Side-chain replacements in a nanobody modelled against quinol monooxygenase YgiN

A site that mixes charged helical surface with nonpolar side chains poses two chemical problems for a binder: covering the hydrocarbon closely, and supplying partners for polar groups that lose contact with water. The target here, quinol monooxygenase YgiN from Saccharothrix, presented such a site to a nanobody. All structures and outcomes below were predicted by computation, and none was measured.

Target sequence: MSILVRVEVTVPEAQLDEFRELAEKLTTAIEDEPGTIRYRWFTGKDPSMFVLIEEFVDEDAALDHNRNCGALLEKIATVSTVTRNDVYGTLSDDIKRELESKQGKFTFAPLFD

Starting nanobody: QVQLQESGGGLVQAGGSLRLSCAASGTILSTVLTGWYRQAPGKERELVAGITSDGELTYADSVKSRFTISRDNAKNTVYLQMNSLKPEDTAVYYCAAFDADLFWTQYWGQGTQVTVSS

Structure prediction before any mutation:
Amino acid sequence: MSILVRVEVTVPEAQLDEFRELAEKLTTAIEDEPGTIRYRWFTGKDPSMFVLIEEFVDEDAALDHNRNCGALLEKIATVSTVTRNDVYGTLSDDIKRELESKQGKFTFAPLFD
Amino acid sequence: QVQLQESGGGLVQAGGSLRLSCAASGTILSTVLTGWYRQAPGKERELVAGITSDGELTYADSVKSRFTISRDNAKNTVYLQMNSLKPEDTAVYYCAAFDADLFWTQYWGQGTQVTVSS
């Protein structure tokens, strides 16, 4: 079953241009990731808030994305703050336990097969 | 559990210097992005300086040439050397670490107050 991830971030006004550039680089970089199904950025009413929707074929694909894009993910973290992170799908017990120990992270298992 | 503990804040006169320290447990700082952020009253928290896992440095324009970030891997500690301090540098300074391997996980310290008097 695929893993869906919703990442909500806030970005200071002075760093919006750099954030957008890094987000675009991330979106380009995942083209090399066969296990990454979806990688889409969204904005809303609050111009400082952005949402990333990620979808991976499985948990291993999600971990592969983190390794492949590690340098870019580190850079974008310098210009953003994660305010909420939701992870949907079937996760290994170890990953689920670790995510649930963090503030602002929420895991959701499938309701239906 | 990741814990970040800041120290070294205080009151200093303009033109003076301070060195902030951030000691980490539960993560190895050479494997994650670490940075210093600050928040003045009524303002948004902003990045001051960052050091990537491979040692690449980033600075806010307002602190370039005055502040230096460094990492001591043996002590698992990140420092912020702040020279030529100005009253506008007055803020609570936070240490933060970012672990990309854990689905965009960020860890924050409790903060240390820096006050620069004229």
């Amino acid at each position: 079953m695929s893993i869906l991830v919703r990442v909500e971030v806030t970005v200071p006004e002075a760093q919006l241009d750099e954030f957008r550039e890094l987000a675009e680089k991330l979106t380009t970089a995942i083209e090399d990731e066969p296990g990454t199904i979806r990688y889409r950025w969204f904005t809303g009413k609050d111009p400082s808030m952005f949402v990333l929707i990620e979808e991976f074929v499985d948990e291993d694909a999600a971990l592969d994305h983190n390794r492949n894009c590690g340098a870019l993910l580190e850079k974008i973290a310098t210009v953003s703050t994660v305010t909420r992170n939701d992870v949907y799908g079937t996760l290994s017990d170890d990953i689920k336990r670790e995510l649930e120990s963090k503030q602002g992270k929420f895991t959701f298992a499938p309701l239906f097969d | 559990q990741v814990q970040l503990q800041e120290s070294g804040g205080g009151l200093v006169q303009a033109g003076g210097s301070l060195r902030l320290s951030c000691a980490a447990s539960g993560t190895i700082l050479s494997t994650v992005l670490t940075g210093w952020y600050r928040q003045a009253p009524g303002k948004e928290r902003e990045l001051v300086a960052g050091i990537t896992s491979d040692g690449e440095l980033t600075y806010a324009d307002s602190v370039k040439s005055r502040f230096t970030i460094s990492r001591d891997n043996a002590k698992n500690t990140v420092y912020l050397q702040m020279n030529s301090l100005k009253p506008e540098d007055t803020a609570v300074y936070y240490c933060a670490a970012f672990d990309a391997d854990l689905f965009w996980t960020q860890y924050w310290g409790q903060g240390t107050q820096v006050t620069v008097s004229s």

Residues were numbered sequentially along each chain, without an antibody numbering scheme. In the starting model, the nanobody's CDR1 and CDR2 lay against the target helix bearing E74, K75 and T78, while CDR3 reached nonpolar residues on the target's strands and neighbouring helices. Each candidate carried one or two nanobody replacements and was compared with the working design, the best one up to that point.

With T58K+L102V, predicted binding was stronger. In CDR2, T58 had made no persistent contact, whereas lysine formed a salt bridge with target E18 and both hydrogen-bonded to and rested against target T78. In CDR3, valine kept the contact that leucine had made with target E98. The long, positive side chain reaching an acidic partner was a plausible source of the gain, although neither replacement was tested alone. Both entered the working design.

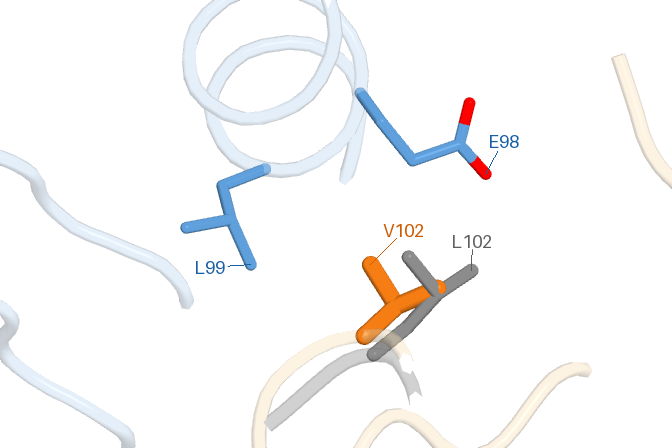
L102V beside target E98 and L99, with the old side chain in gray, the new one in orange and target residues in blue. Each close-up shows one of several predicted models, with close polar atoms joined by dashes; the text follows the consensus of the predictions, so the two can differ.

F103H produced a large predicted loss. This CDR3 phenylalanine had nestled among target V5, A62, V87, L91, I95 and L99, with its backbone hydrogen-bonded to target N85. With histidine, the nanobody could not be placed reliably. A smaller, more polar ring would be costly to remove from water and would fill these hydrophobic surroundings less well, which probably accounted for the result. F103 was retained.

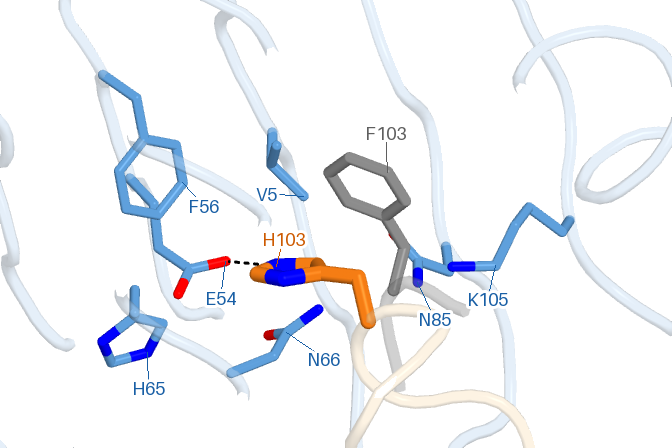
F103H with nearby target residues, including V5, N85 and K105.

The CDR3 pair F98L+D101E was expected to reduce affinity and was set aside. F98 had covered target L73, E74 and A77, while D101 had only grazed target L63, N66 and R67. The candidate's binding geometry was uncertain, so its new contacts could not be read. Losing a broad aromatic face may have mattered, but the longer acid could also have contributed.

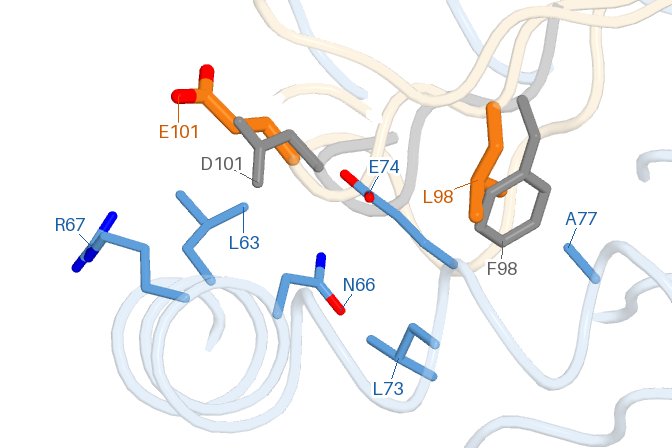
F98L+D101E near target L63, N66, R67, L73, E74 and A77.

T52F+Q106E gave a better predicted binder. In CDR2, threonine had scarcely reached target E74, but phenylalanine lay across target E74, K75 and T78. Even charged residues offer hydrocarbon stems that a ring can cover. In CDR3, glutamate lost the hydrogen bond that Q106 had made to the backbone of target V82. The contacts suggested that the new ring outweighed this loss, and both replacements were carried forward.

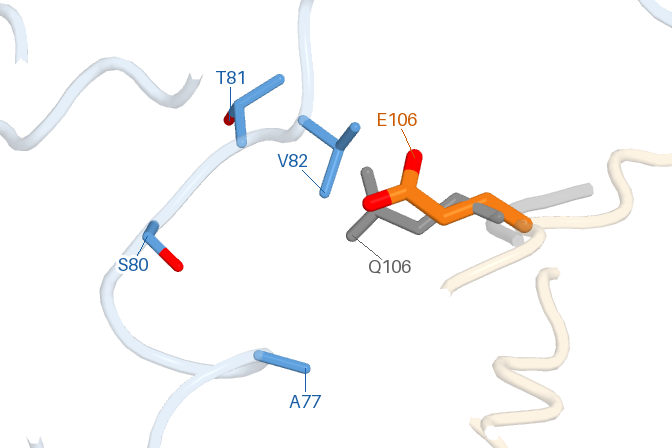
Q106E beside target A77, S80, T81 and V82.

L33I was predicted to destabilize the complex greatly. Leucine at this CDR1 position had rested on target E74 and T78, and the isoleucine version yielded no dependable model of the interface. The two residues are equal in size and similarly nonpolar, so shape was the likely cause: isoleucine branches closer to the backbone and may not have fitted against the helix. L33 stayed.

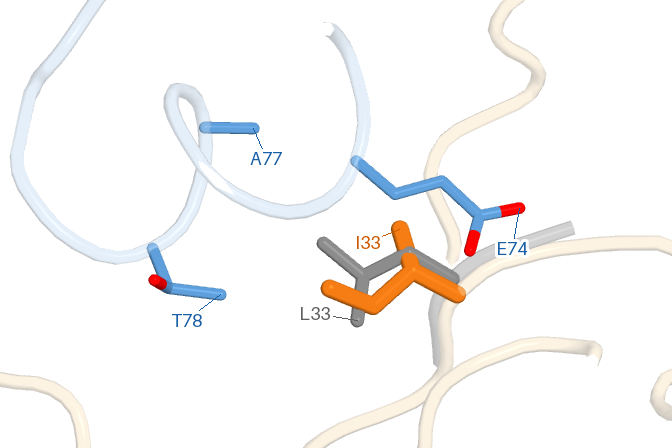
L33I beside target E74, A77 and T78.

For L33I+D101S, predicted binding was weaker than for the working design. Isoleucine kept contact with target E74 but lost T78, consistent with a poorer fit. Serine, like the aspartate before it, only brushed target L63 and N66. The loss was milder than with L33I alone, suggesting that D101S helped in this background, though its contacts did not show how. The pair was not adopted.

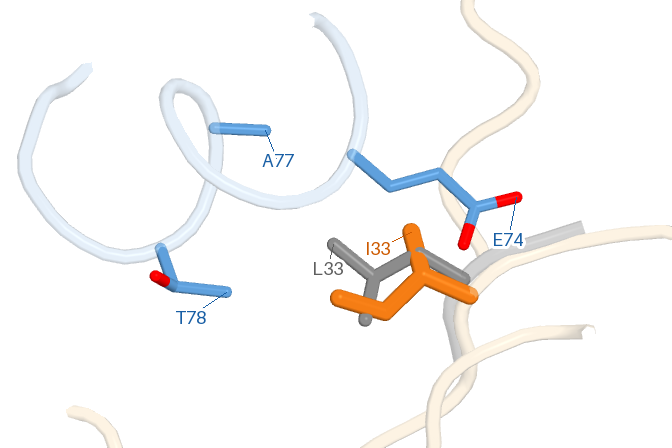
L33I, from the L33I+D101S candidate, near target E74, A77 and T78.

A predicted loss followed S53I+F98Y. In CDR2, S53 had hydrogen-bonded to target E74 through both its backbone and its hydroxyl. Isoleucine kept the backbone bond but offered only nonpolar contact in place of the other. Tyrosine at 98 touched target A77, as phenylalanine did. Depriving the carboxylate of a partner was a reasonable explanation, though the tyrosine could not be cleared. Neither replacement was kept.

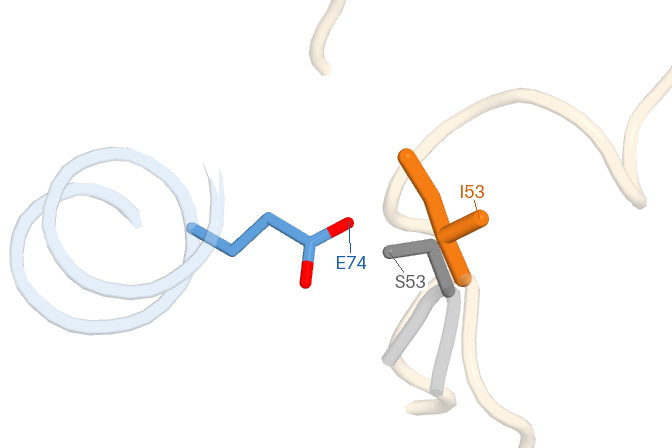
S53I beside target E74.

E56T left predicted binding essentially unchanged. This CDR2 glutamate had formed a salt bridge with target K75 in the starting model, but in the working design it made only marginal contact, and threonine made no lasting contact. An exposed, loosely held ion pair often contributes little because water competes for both charges. The working design kept E56.

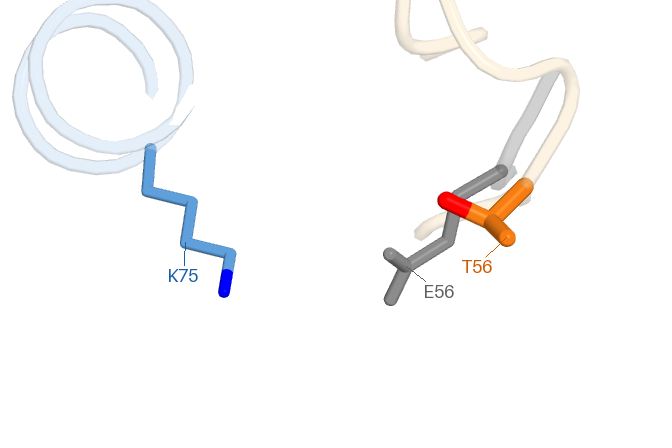
E56T near target K75.

F52W+A100I gave a much poorer predicted binder. F52 had spanned target E74, K75 and T78, and A100 in CDR3 had sat against target N66, hydrogen-bonding to it through the backbone. No trustworthy arrangement emerged for the candidate. Both replacements added bulk where the partners already touched, so crowding was plausible at either position. Both were discarded.

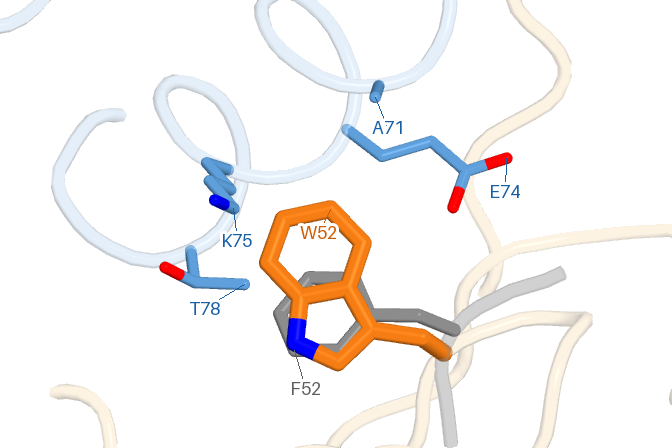
F52W with target A71, E74, K75 and T78.

Together, the CDR3 replacements D101S+V102L were expected to enhance affinity. Aspartate had been only loosely associated with the target, whereas S101 formed a backbone hydrogen bond to target N66, and neighbouring A100 gave up its own. The restored leucine touched target E98 and L99 more lightly than valine had. Elsewhere, nanobody F103 gained contact with target L63 and a backbone bond to target K105. A small, neutral residue at 101 may have let the loop settle differently, in keeping with its earlier benefit alongside L33I, but the leucine's share was unresolved. The pair joined the working design.

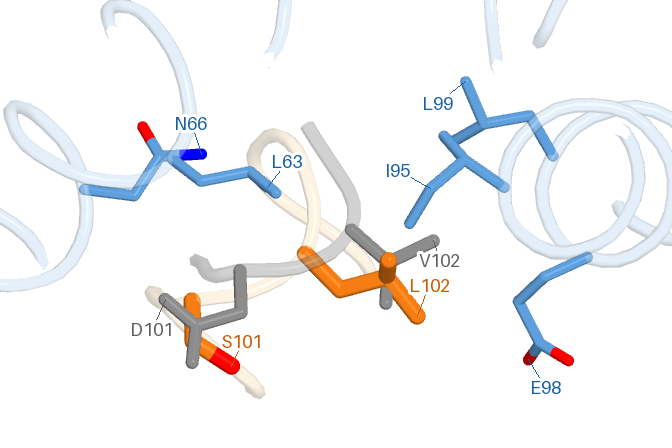
D101S+V102L near target L63, N66, I95, E98 and L99.

L33P+E106Q was predicted to destabilize the complex. L33 had contacted target E74 and T78 and made a backbone hydrogen bond to E74. Proline, which is shorter and has no backbone NH, kept only a nonpolar contact with E74. Glutamine at 106 gained hydrogen bonds to the backbone of target S80 and V82. These contacts pointed to proline as the liability, and the working design remained as it was.

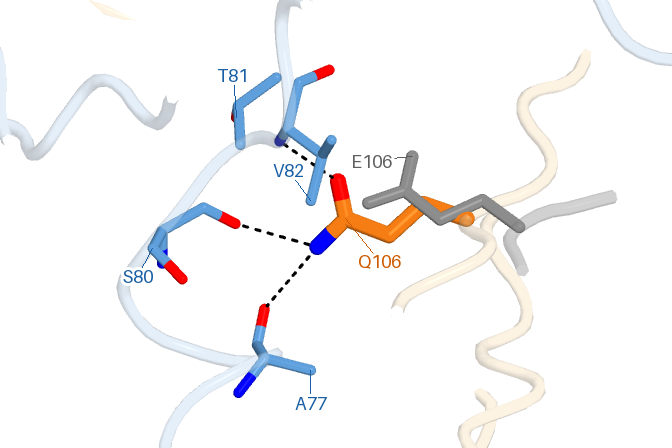
E106Q, from the L33P+E106Q candidate, beside target A77, S80, T81 and V82.

Predicted binding was weaker with F98Y+A100Q. Tyrosine retained target A77 but lost the contacts that F98 had made with target L73 and E74. Glutamine made a backbone hydrogen bond to target N66 but gave up alanine's close approach to target G70 and L73. Both larger, more polar side chains may have disturbed the fit along this helix, and their effects could not be separated. Neither was carried forward.

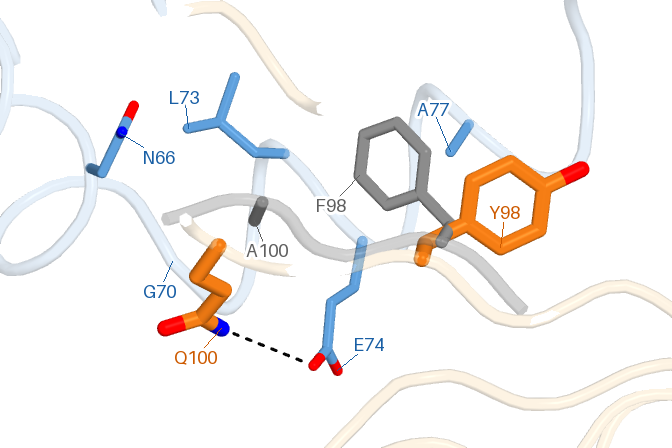
F98Y+A100Q with target N66, G70, L73, E74 and A77.

S53K brought a large predicted loss. Although its charge was opposite to that of target E74, lysine formed no salt bridge and merely leaned on that residue, losing both of serine's hydrogen bonds. As with isoleucine, the position appeared to need a short hydrogen-bond donor, and the lysine amine probably lay too far from the backbone to serve. S53 was retained.

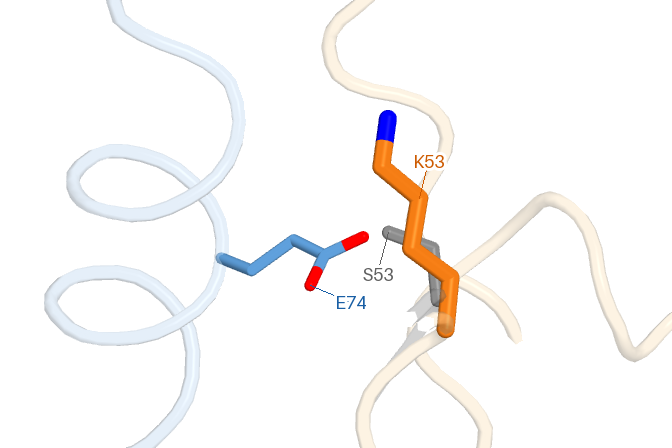
S53K beside target E74.

E106Q alone was predicted to stabilize the complex. Glutamate had only skimmed target V82 and K102, whereas glutamine rested on V82 and hydrogen-bonded to the backbone of target S80 and V82. An amide can donate to backbone carbonyls and a charged carboxylate cannot, which probably explained the gain. Nanobody framework residues Y37 and E44 also gained contacts with target A77 and P12, respectively. The result identified L33P as the harmful half of L33P+E106Q and supported F52 as the useful half of T52F+Q106E. Glutamine returned to the working design.

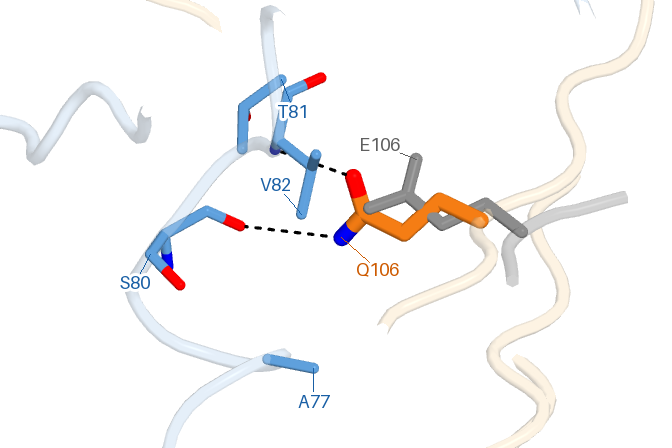
E106Q as a single replacement, with target A77, S80, T81 and V82.

T31R made no appreciable difference to predicted binding. Neither threonine nor arginine at this CDR1 position held a steady contact with the target, so the added charge apparently had no partner. T31 was left in place.

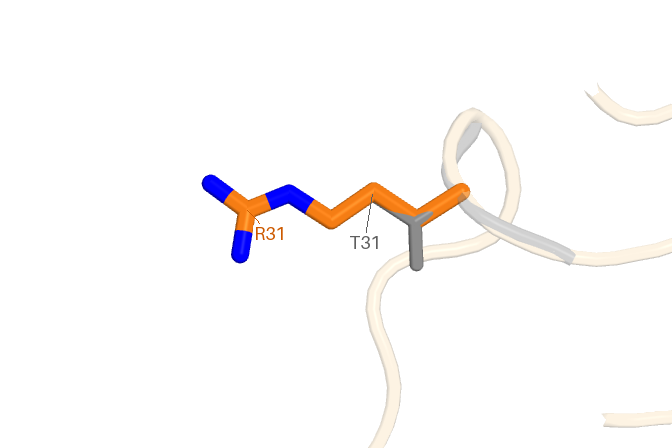
T31R, with no target residue close enough to be drawn.

The CDR3 combination A100P+T105I was a poorer predicted binder. Proline kept alanine's contacts with target G70 and L73 and added others with target N66 and E74. Isoleucine lay against target L99 and K102 but lost threonine's hydrogen bond to target K105. Nearby, nanobody F103 and W104 lost hydrogen bonds to target K105 and E54, respectively. Either the missing hydroxyl or proline's constraint on the loop could have unsettled this network, and the pair was rejected.

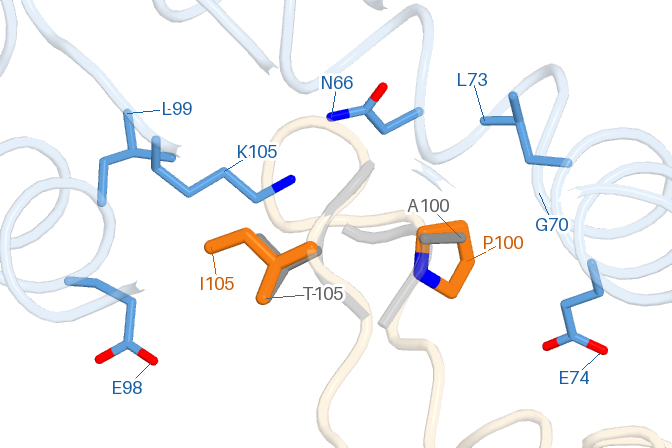
A100P+T105I near target N66, G70, L73, E74, E98, L99 and K105.

The best design overall was the one obtained with E106Q alone. It differed from the start by T52F+T58K+D101S, positions 102 and 106 having returned to their original residues. Its predicted binding was much stronger than that of the starting nanobody, and its interface was modelled with confidence.

Final nanobody: QVQLQESGGGLVQAGGSLRLSCAASGTILSTVLTGWYRQAPGKERELVAGIFSDGELKYADSVKSRFTISRDNAKNTVYLQMNSLKPEDTAVYYCAAFDASLFWTQYWGQGTQVTVSS

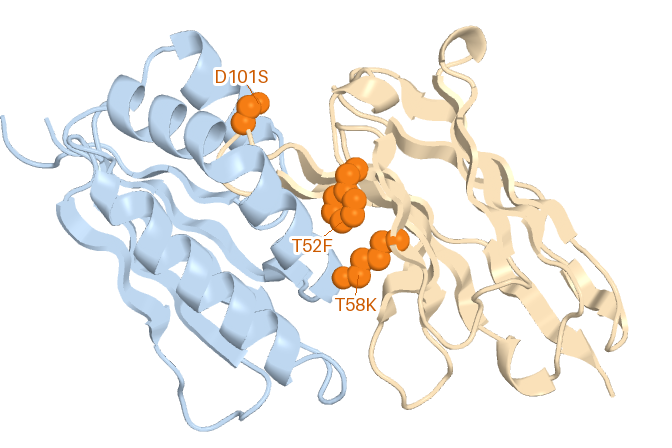
The final complex, with the target in pale blue, the nanobody in pale orange and side chains that differ from the start as orange spheres.

Overall, the predictions favored a nonpolar CDR3 anchor surrounded by well-placed polar groups. Nanobody F103 filled the region around target V5, V87 and L99, while W104, which was never varied, contacted target V7, W41, L52 and I76. Along the target helix from G70 to T78, the preferred nanobody residues were leucine at 33, phenylalanine at 52 and 98, and a small alanine at 100. The favored polar residues were serine at 53 for target E74, lysine at 58 for target E18 and T78, a neutral serine at 101 beside target N66, threonine at 105 for target K105, and glutamine at 106 for the target backbone at S80 and V82. Support for the choices at 52, 58, 98, 100, 101 and 105 came from paired replacements and was less direct. The tested changes at 31 and 56 mattered little. The predictions argued against histidine at 103, isoleucine or proline at 33, longer side chains at 53 and an acid at 106, and, more tentatively, against extra bulk at 52, 98 or 100.